Engineer: The target is a response regulatory domain-containing protein from Siphonobacter.

Target sequence: MKRKDKQVVLIVEDNKEYQSLLALGHEKSRISCDYIFADSAENALLYLHDESPNLILLDYELPGINGLQLLDQLKKSESWKGIPVLMFSMHGTDKLVDRAYARGVQGFMDKPDDYASAIELWQDLPTFWRSNDVIREWD

Starting minibinder: SYLSRELALRLVREIRASGQRRKTADILDPVRGRYRLTAELDPEDPNRVTIQDERGRRARHRFPPPPR

This is the structural model for those sequences.
């Protein structure tokens, strides 16, 4: 199956400016994954009924159902709980981070706020679908 | 990557074994090459950890996760 060698990121983000920043970062990063924007938790759920992404990049600050509420629904579902979720927020408090990890988030990061950080984000995302085979030196 | 929860957990285990609060490690990634990460435990709650790369990008983790 040729399509299974292409990774897909579902990005749940309502702000058009940040969508554009992430899209431009993807283009310049030259990363070979696909992505889809959902501008609300409701639209993300519609996508998930039909498709299975390899990673969900989830903004906490969403209109209506917020990112933490969506995370909770995802991790309670047998169909979706296996999809890794990386949450980002401009204003992540310790309490928000604790609540996200209590609900099974795979990571929590500061939202990128410039072009260089957006490019590098895309270059880092493969850690979520490449079986964690990073070789490291401890000393 | 600085986003890897598994790498963060390995760094935390090293910090806890050493009795220190912080550890810096060089990471070799077949795709990204060589880079450096610092893991630091929160002084008020050692179950919270911040992973930071050389550019100052931060990811935060909690080990163990709190009860739901």

Analyst: All structures and binding changes here are computed predictions, not measurements.

Engineer: Relative to the starting design, would p.Arg57Lys in the binder be expected to raise or lower binding?

Analyst: Lower it, most likely, so Arg57 stays. From the binder's fourth strand, arginine forms salt bridges with target Glu120 and Asp124 and hydrogen-bonds to the Glu120 backbone. Lysine turns instead to target Asp113 and the Lys111 backbone. The pose shifts, and binder Ser1 and Tyr2 lose their packing. Positive charge alone seems insufficient; arginine's broad tip may be better at spanning neighboring acids.

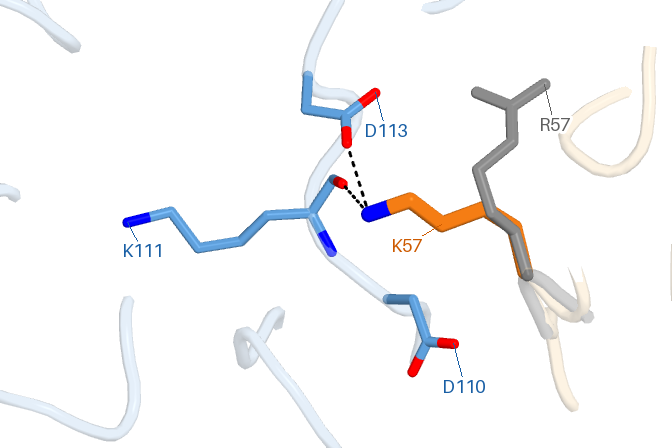
Binder p.Arg57Lys, with the old binder laid onto the new pose, shows the old side chain in gray, the new in orange, and target Asp110, Lys111 and Asp113 in blue. The close-ups each come from a single predicted structure, whose polar contacts are dashed; some don't hold up in repeat predictions, and the text doesn't count them.

Engineer: Is p.Pro65Ile something I'd regret ordering, binding-wise?

Analyst: Probably; predicted binding gets far worse. Pro65, in the binder's tail, rests against target Tyr101, whereas the isoleucine variant cannot be placed reliably. Both side chains are nonpolar, so the difference may lie in proline's ring, which restrains the backbone and fits well against aromatics.

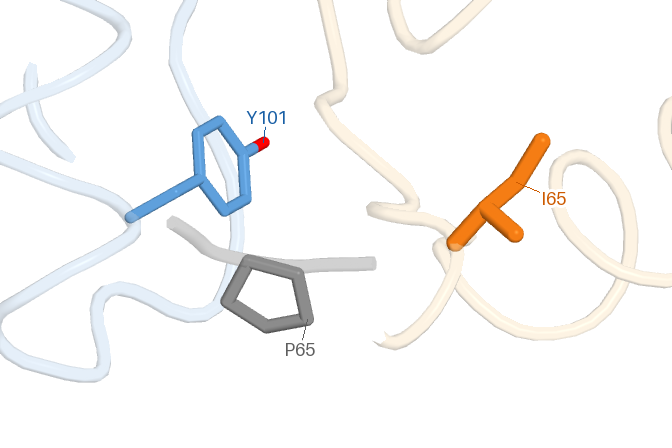
Binder p.Pro65Ile is laid onto the earlier pose beside target Tyr101.

Engineer: Quick question: does p.Leu28Val make it bind better?

Analyst: No, it is predicted to bind worse. Leu28, in the binder's first strand, only grazes target Val134 and Arg136, and with valine the binding arrangement becomes uncertain. The shorter side chain may not reach that surface, though such light contacts are thin evidence.

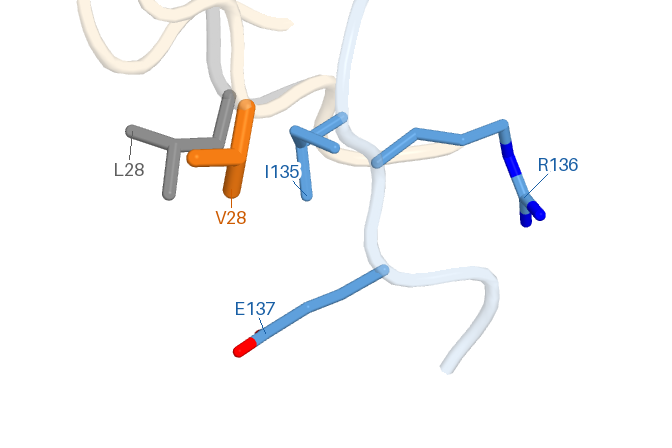
Binder p.Leu28Val is overlaid on the earlier pose near target Ile135, Arg136 and Glu137.

Engineer: Would p.Tyr2Asn be a step backward?

Analyst: Yes, modelled binding worsens sharply. Tyr2, in the binder's opening loop, lies against target Asp124, and no dependable pose emerges with asparagine. A small amide probably cannot replace the ring's broad packing surface.

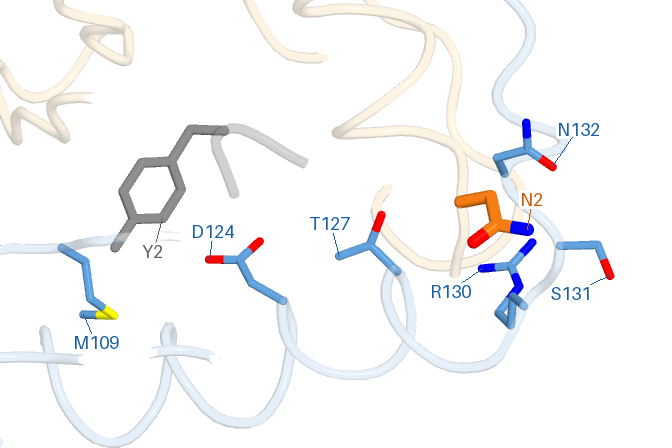
Binder p.Tyr2Asn is shown on the earlier pose, with target residues including Met109, Asp124 and Thr127.

Engineer: Should p.Ser1Ala raise or lower binding?

Analyst: Lower it a great deal, most likely. Ser1, in the same loop, hydrogen-bonds to target Asp124 and nestles against it and Thr127. With alanine, the binder's placement is in doubt, plausibly because the hydroxyl is gone. The starting sequence remains the best design so far.

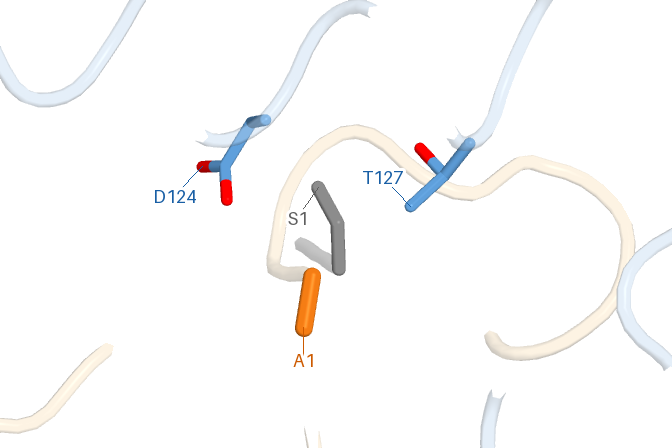
Binder p.Ser1Ala appears with target Asp124 and Thr127.

Engineer: Would I regret ordering p.Leu28Tyr?

Analyst: No, it improves predicted binding and is carried forward. Like leucine, tyrosine brushes target Val134 and Arg136, and it also just reaches Asp133. Meanwhile, binder Arg57 loses its hydrogen bond to the target Glu120 backbone. Together with the valine round, this suggests that a larger side chain suits the position, but the contacts don't really explain the gain.

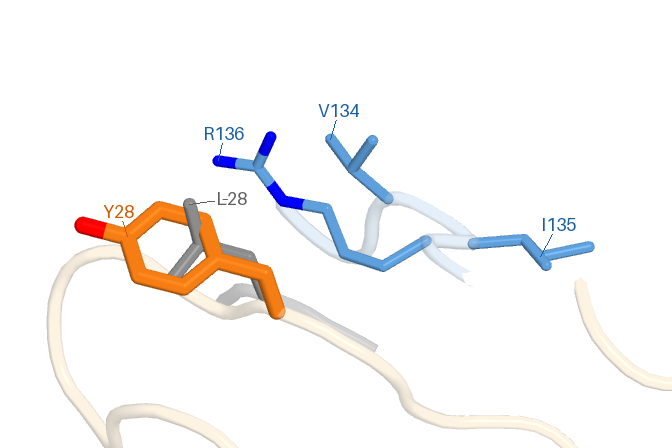
Binder p.Leu28Tyr appears alongside target Val134, Ile135 and Arg136.

Engineer: With Tyr28 in place, does p.Pro65Tyr make it bind better?

Analyst: No, it is expected to bind much worse. Proline's contact with target Tyr101 gives way to a complex that cannot be modelled with confidence. Since both an aliphatic and an aromatic replacement fare badly, I infer that the tail depends on the shape proline gives it.

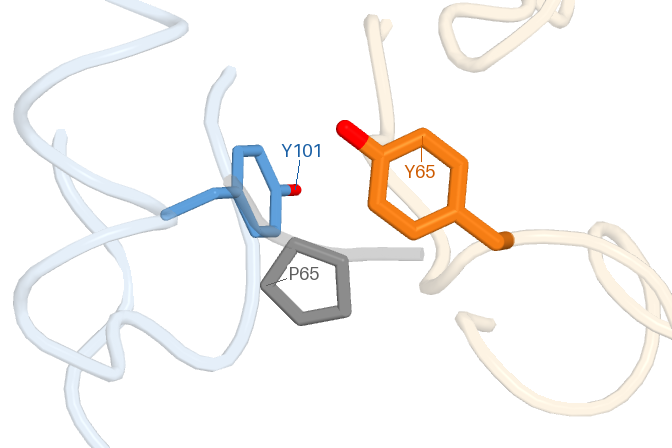
Binder p.Pro65Tyr is superimposed on the earlier pose next to target Tyr101.

Engineer: Would p.Thr24Pro set this binder back?

Analyst: Yes, computed binding falls steeply. Thr24, in the binder's first strand, shares a backbone hydrogen bond with target Asp139. Proline makes no consistent target contact, and the binder sits differently. Lacking a backbone NH and fitting poorly into strands, proline probably disrupts that pairing.

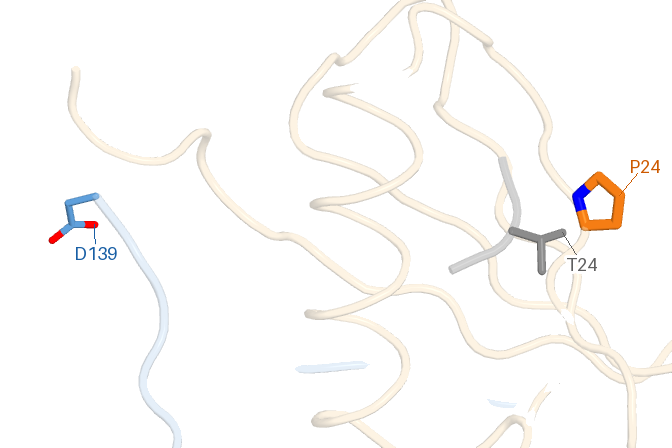
Binder p.Thr24Pro is drawn with target Asp139.

Engineer: Relative to the best design so far, which way would p.Pro66Thr move binding?

Analyst: Far down, most likely. Pro66, in the binder's tail, sits against Asp98, Tyr101 and Ala102 on a target helix. The threonine variant has no trustworthy placement. A more polar, more flexible residue may hold the tail less neatly against that helix.

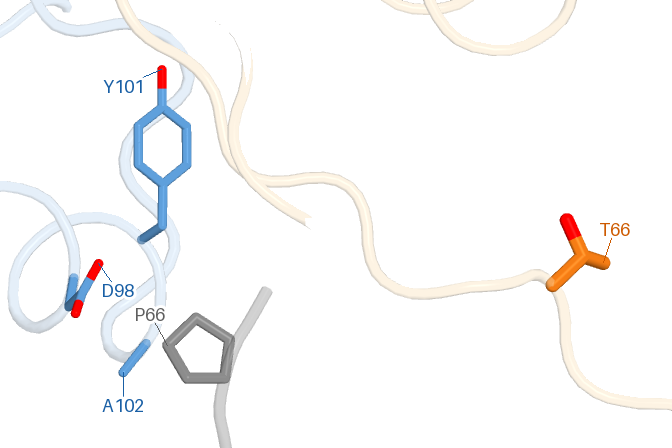
Binder p.Pro66Thr is laid onto the earlier pose by target Asp98, Tyr101 and Ala102.

Engineer: Is p.Arg5Gln an order I'd regret?

Analyst: Probably; predicted binding is much weaker. Arg5, in the binder's helix, lies along target Tyr101 and Gln106, while glutamine leaves the pose unresolved. Arginine has no salt bridge to the target here, so its reach and flat tip may be what counts.

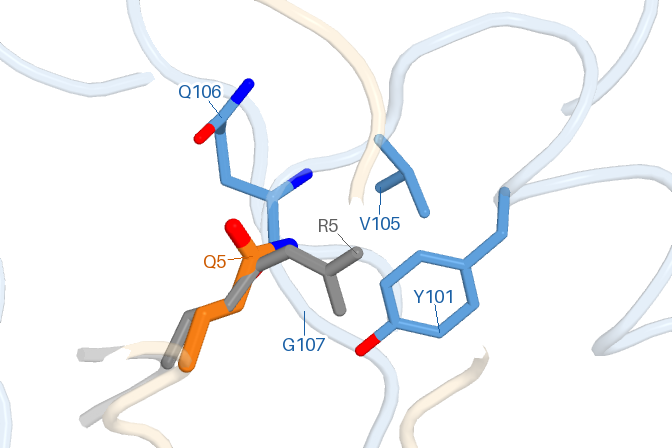
Binder p.Arg5Gln is shown with target Tyr101, Val105, Gln106 and Gly107.

Engineer: Does p.Tyr35Phe improve binding?

Analyst: No, modelled binding is far worse. Tyr35, in the binder's second strand, makes only glancing contact with target Asp133, yet phenylalanine yields no convincing complex. The substitution removes just a hydroxyl, which suggests a polar role, though that faint contact doesn't account for so large a loss.

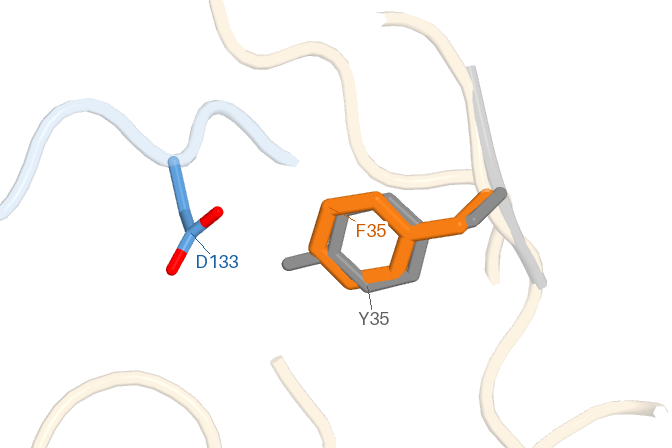
Binder p.Tyr35Phe is overlaid on the earlier pose near target Asp133.

Engineer: Would p.Leu11Ala be a step backward?

Analyst: Yes, a large one in predicted binding. Leu11 extends from the binder's helix to target Trp138, and with alanine it is unclear where the binder sits. A methyl group is probably too small to cover the tryptophan's nonpolar surface.

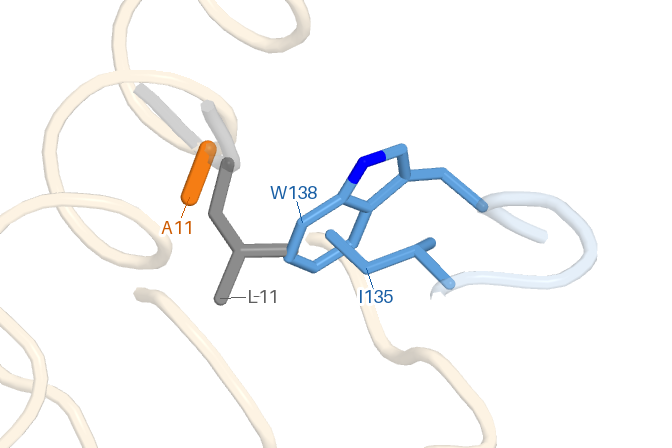
Binder p.Leu11Ala appears with target Ile135 and Trp138.

Engineer: Would you expect p.Arg57His to raise or lower binding?

Analyst: Lower it greatly, most likely. Binder Arg57 still bridges to target Glu120 and Asp124, whereas histidine gives no reliable arrangement. It is shorter and mostly uncharged at neutral pH. Taken with lysine, this suggests the site needs arginine's geometry as well as its charge.

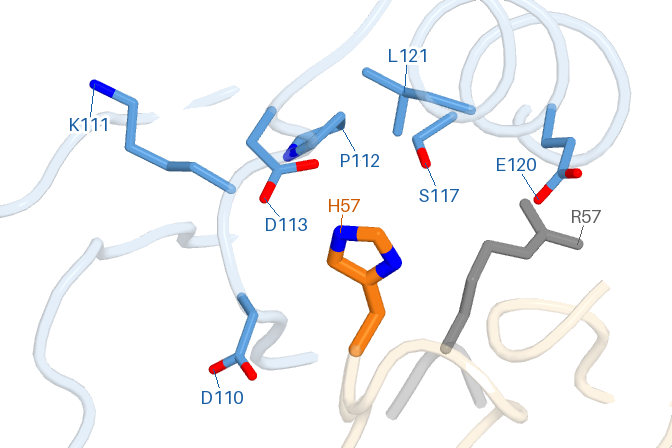
Binder p.Arg57His is drawn among target residues including Asp110, Asp113 and Glu120.

Engineer: Would I regret p.Arg62Val, binding-wise?

Analyst: No, predicted binding improves, so it joins Tyr28 in the best design so far. Arg62, in the binder's fourth strand, has a salt bridge to target Asp98 and leans on Tyr101. Valine gives up the bridge, keeps Tyr101 and adds target Val97. A compact, strand-favoring side chain plausibly suits this nonpolar patch. The gain comes even though binder Asp45 now lies near the like-charged target Asp98, and binder Arg57 and Arg60 lose packing against target Glu120 and Gly92, respectively.

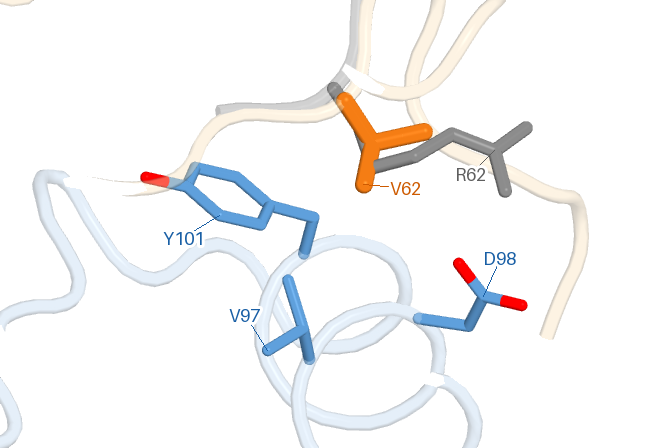
Binder p.Arg62Val is shown with target Val97, Asp98 and Tyr101.

Engineer: On that design, does p.Leu11Val make binding better?

Analyst: No, it is computed to be much worse. Binder Leu11 now contacts both Ile135 and Trp138 of the target, and valine leaves the docking uncertain. As with alanine, lost reach is a likely cause; valine is also less suited to a helix than leucine is.

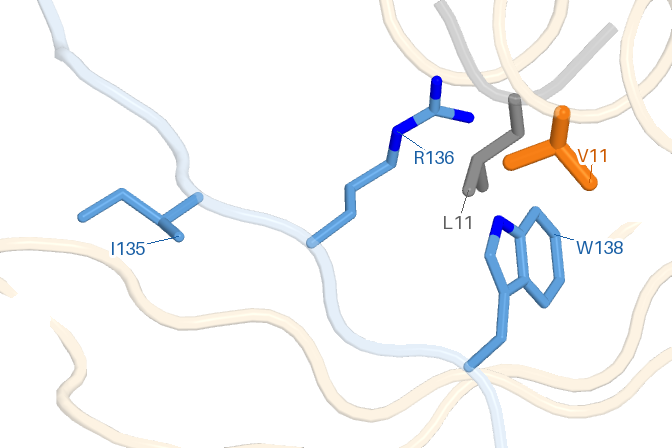
Binder p.Leu11Val appears beside target Ile135, Arg136 and Trp138.

Engineer: Would p.Ser1Asp take the binder backward?

Analyst: Yes, expected binding drops a long way. At this stage binder Ser1 has its contacts with target Asp124 and Thr127, plus a backbone hydrogen bond to Asp133. No credible pose emerges with aspartate, which those acids may repel. Since alanine also fares badly, a small, neutral hydrogen-bond donor seems preferred.

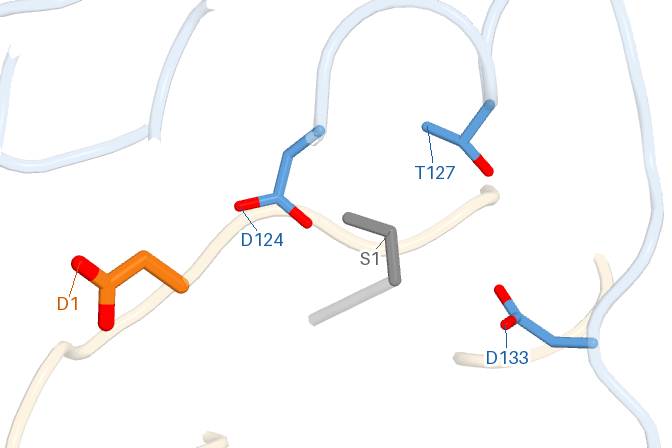
Binder p.Ser1Asp is laid onto the earlier pose with target Asp124, Thr127 and Asp133.

Engineer: Which design comes out best overall?

Analyst: The one carrying p.Leu28Tyr/p.Arg62Val, which has a confidently modelled interface and is predicted to bind far better than the start.

Final sequence: SYLSRELALRLVREIRASGQRRKTADIYDPVRGRYRLTAELDPEDPNRVTIQDERGRRARHVFPPPPR

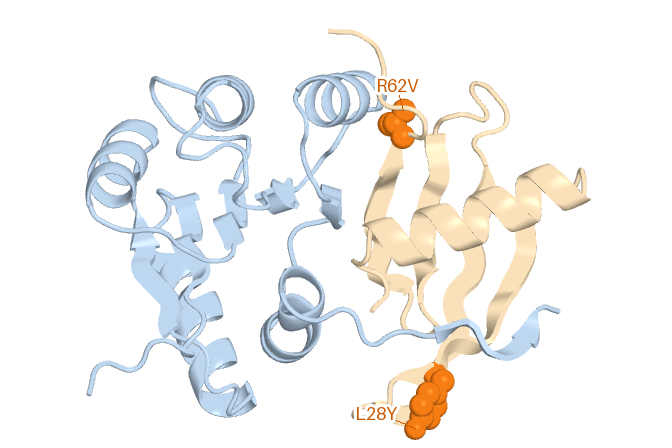
The final complex shows the target in pale blue and the binder in pale orange, with binder Tyr28 and Val62 as orange spheres.

Engineer: What does this target want from a binder?

Analyst: The predictions favor backbone pairing supported by close packing. The binder's first strand pairs with the target's end, between Val134 and Asp139. Tyrosine is the best residue tried at binder position 28, and in the final model it pairs with target Val134 and rests on Arg136. Nearby, binder Leu11 supplies nonpolar reach to target Ile135 and Trp138, and binder Tyr35 hydrogen-bonds to target Asp133.

The binder's fourth strand pairs with target Phe108 and Asp110. Around target Tyr101, the favored binder residues are a compact Val62, rigid Pro65 and Pro66, and a long Arg5. Around target Asp124, they are Ser1 with its hydroxyl, Tyr2 with its ring, and Arg57, which also reaches target Glu120.

The predictions argue against shortening binder positions 11 or 28, putting proline at 24, replacing the prolines at 65 or 66, removing the hydroxyls at 1 or 35, or placing an acid at 1. They also favor judging each salt bridge by its surroundings: arginine at 57, where it meets neighboring acids, but valine at 62, where a nonpolar patch is within reach.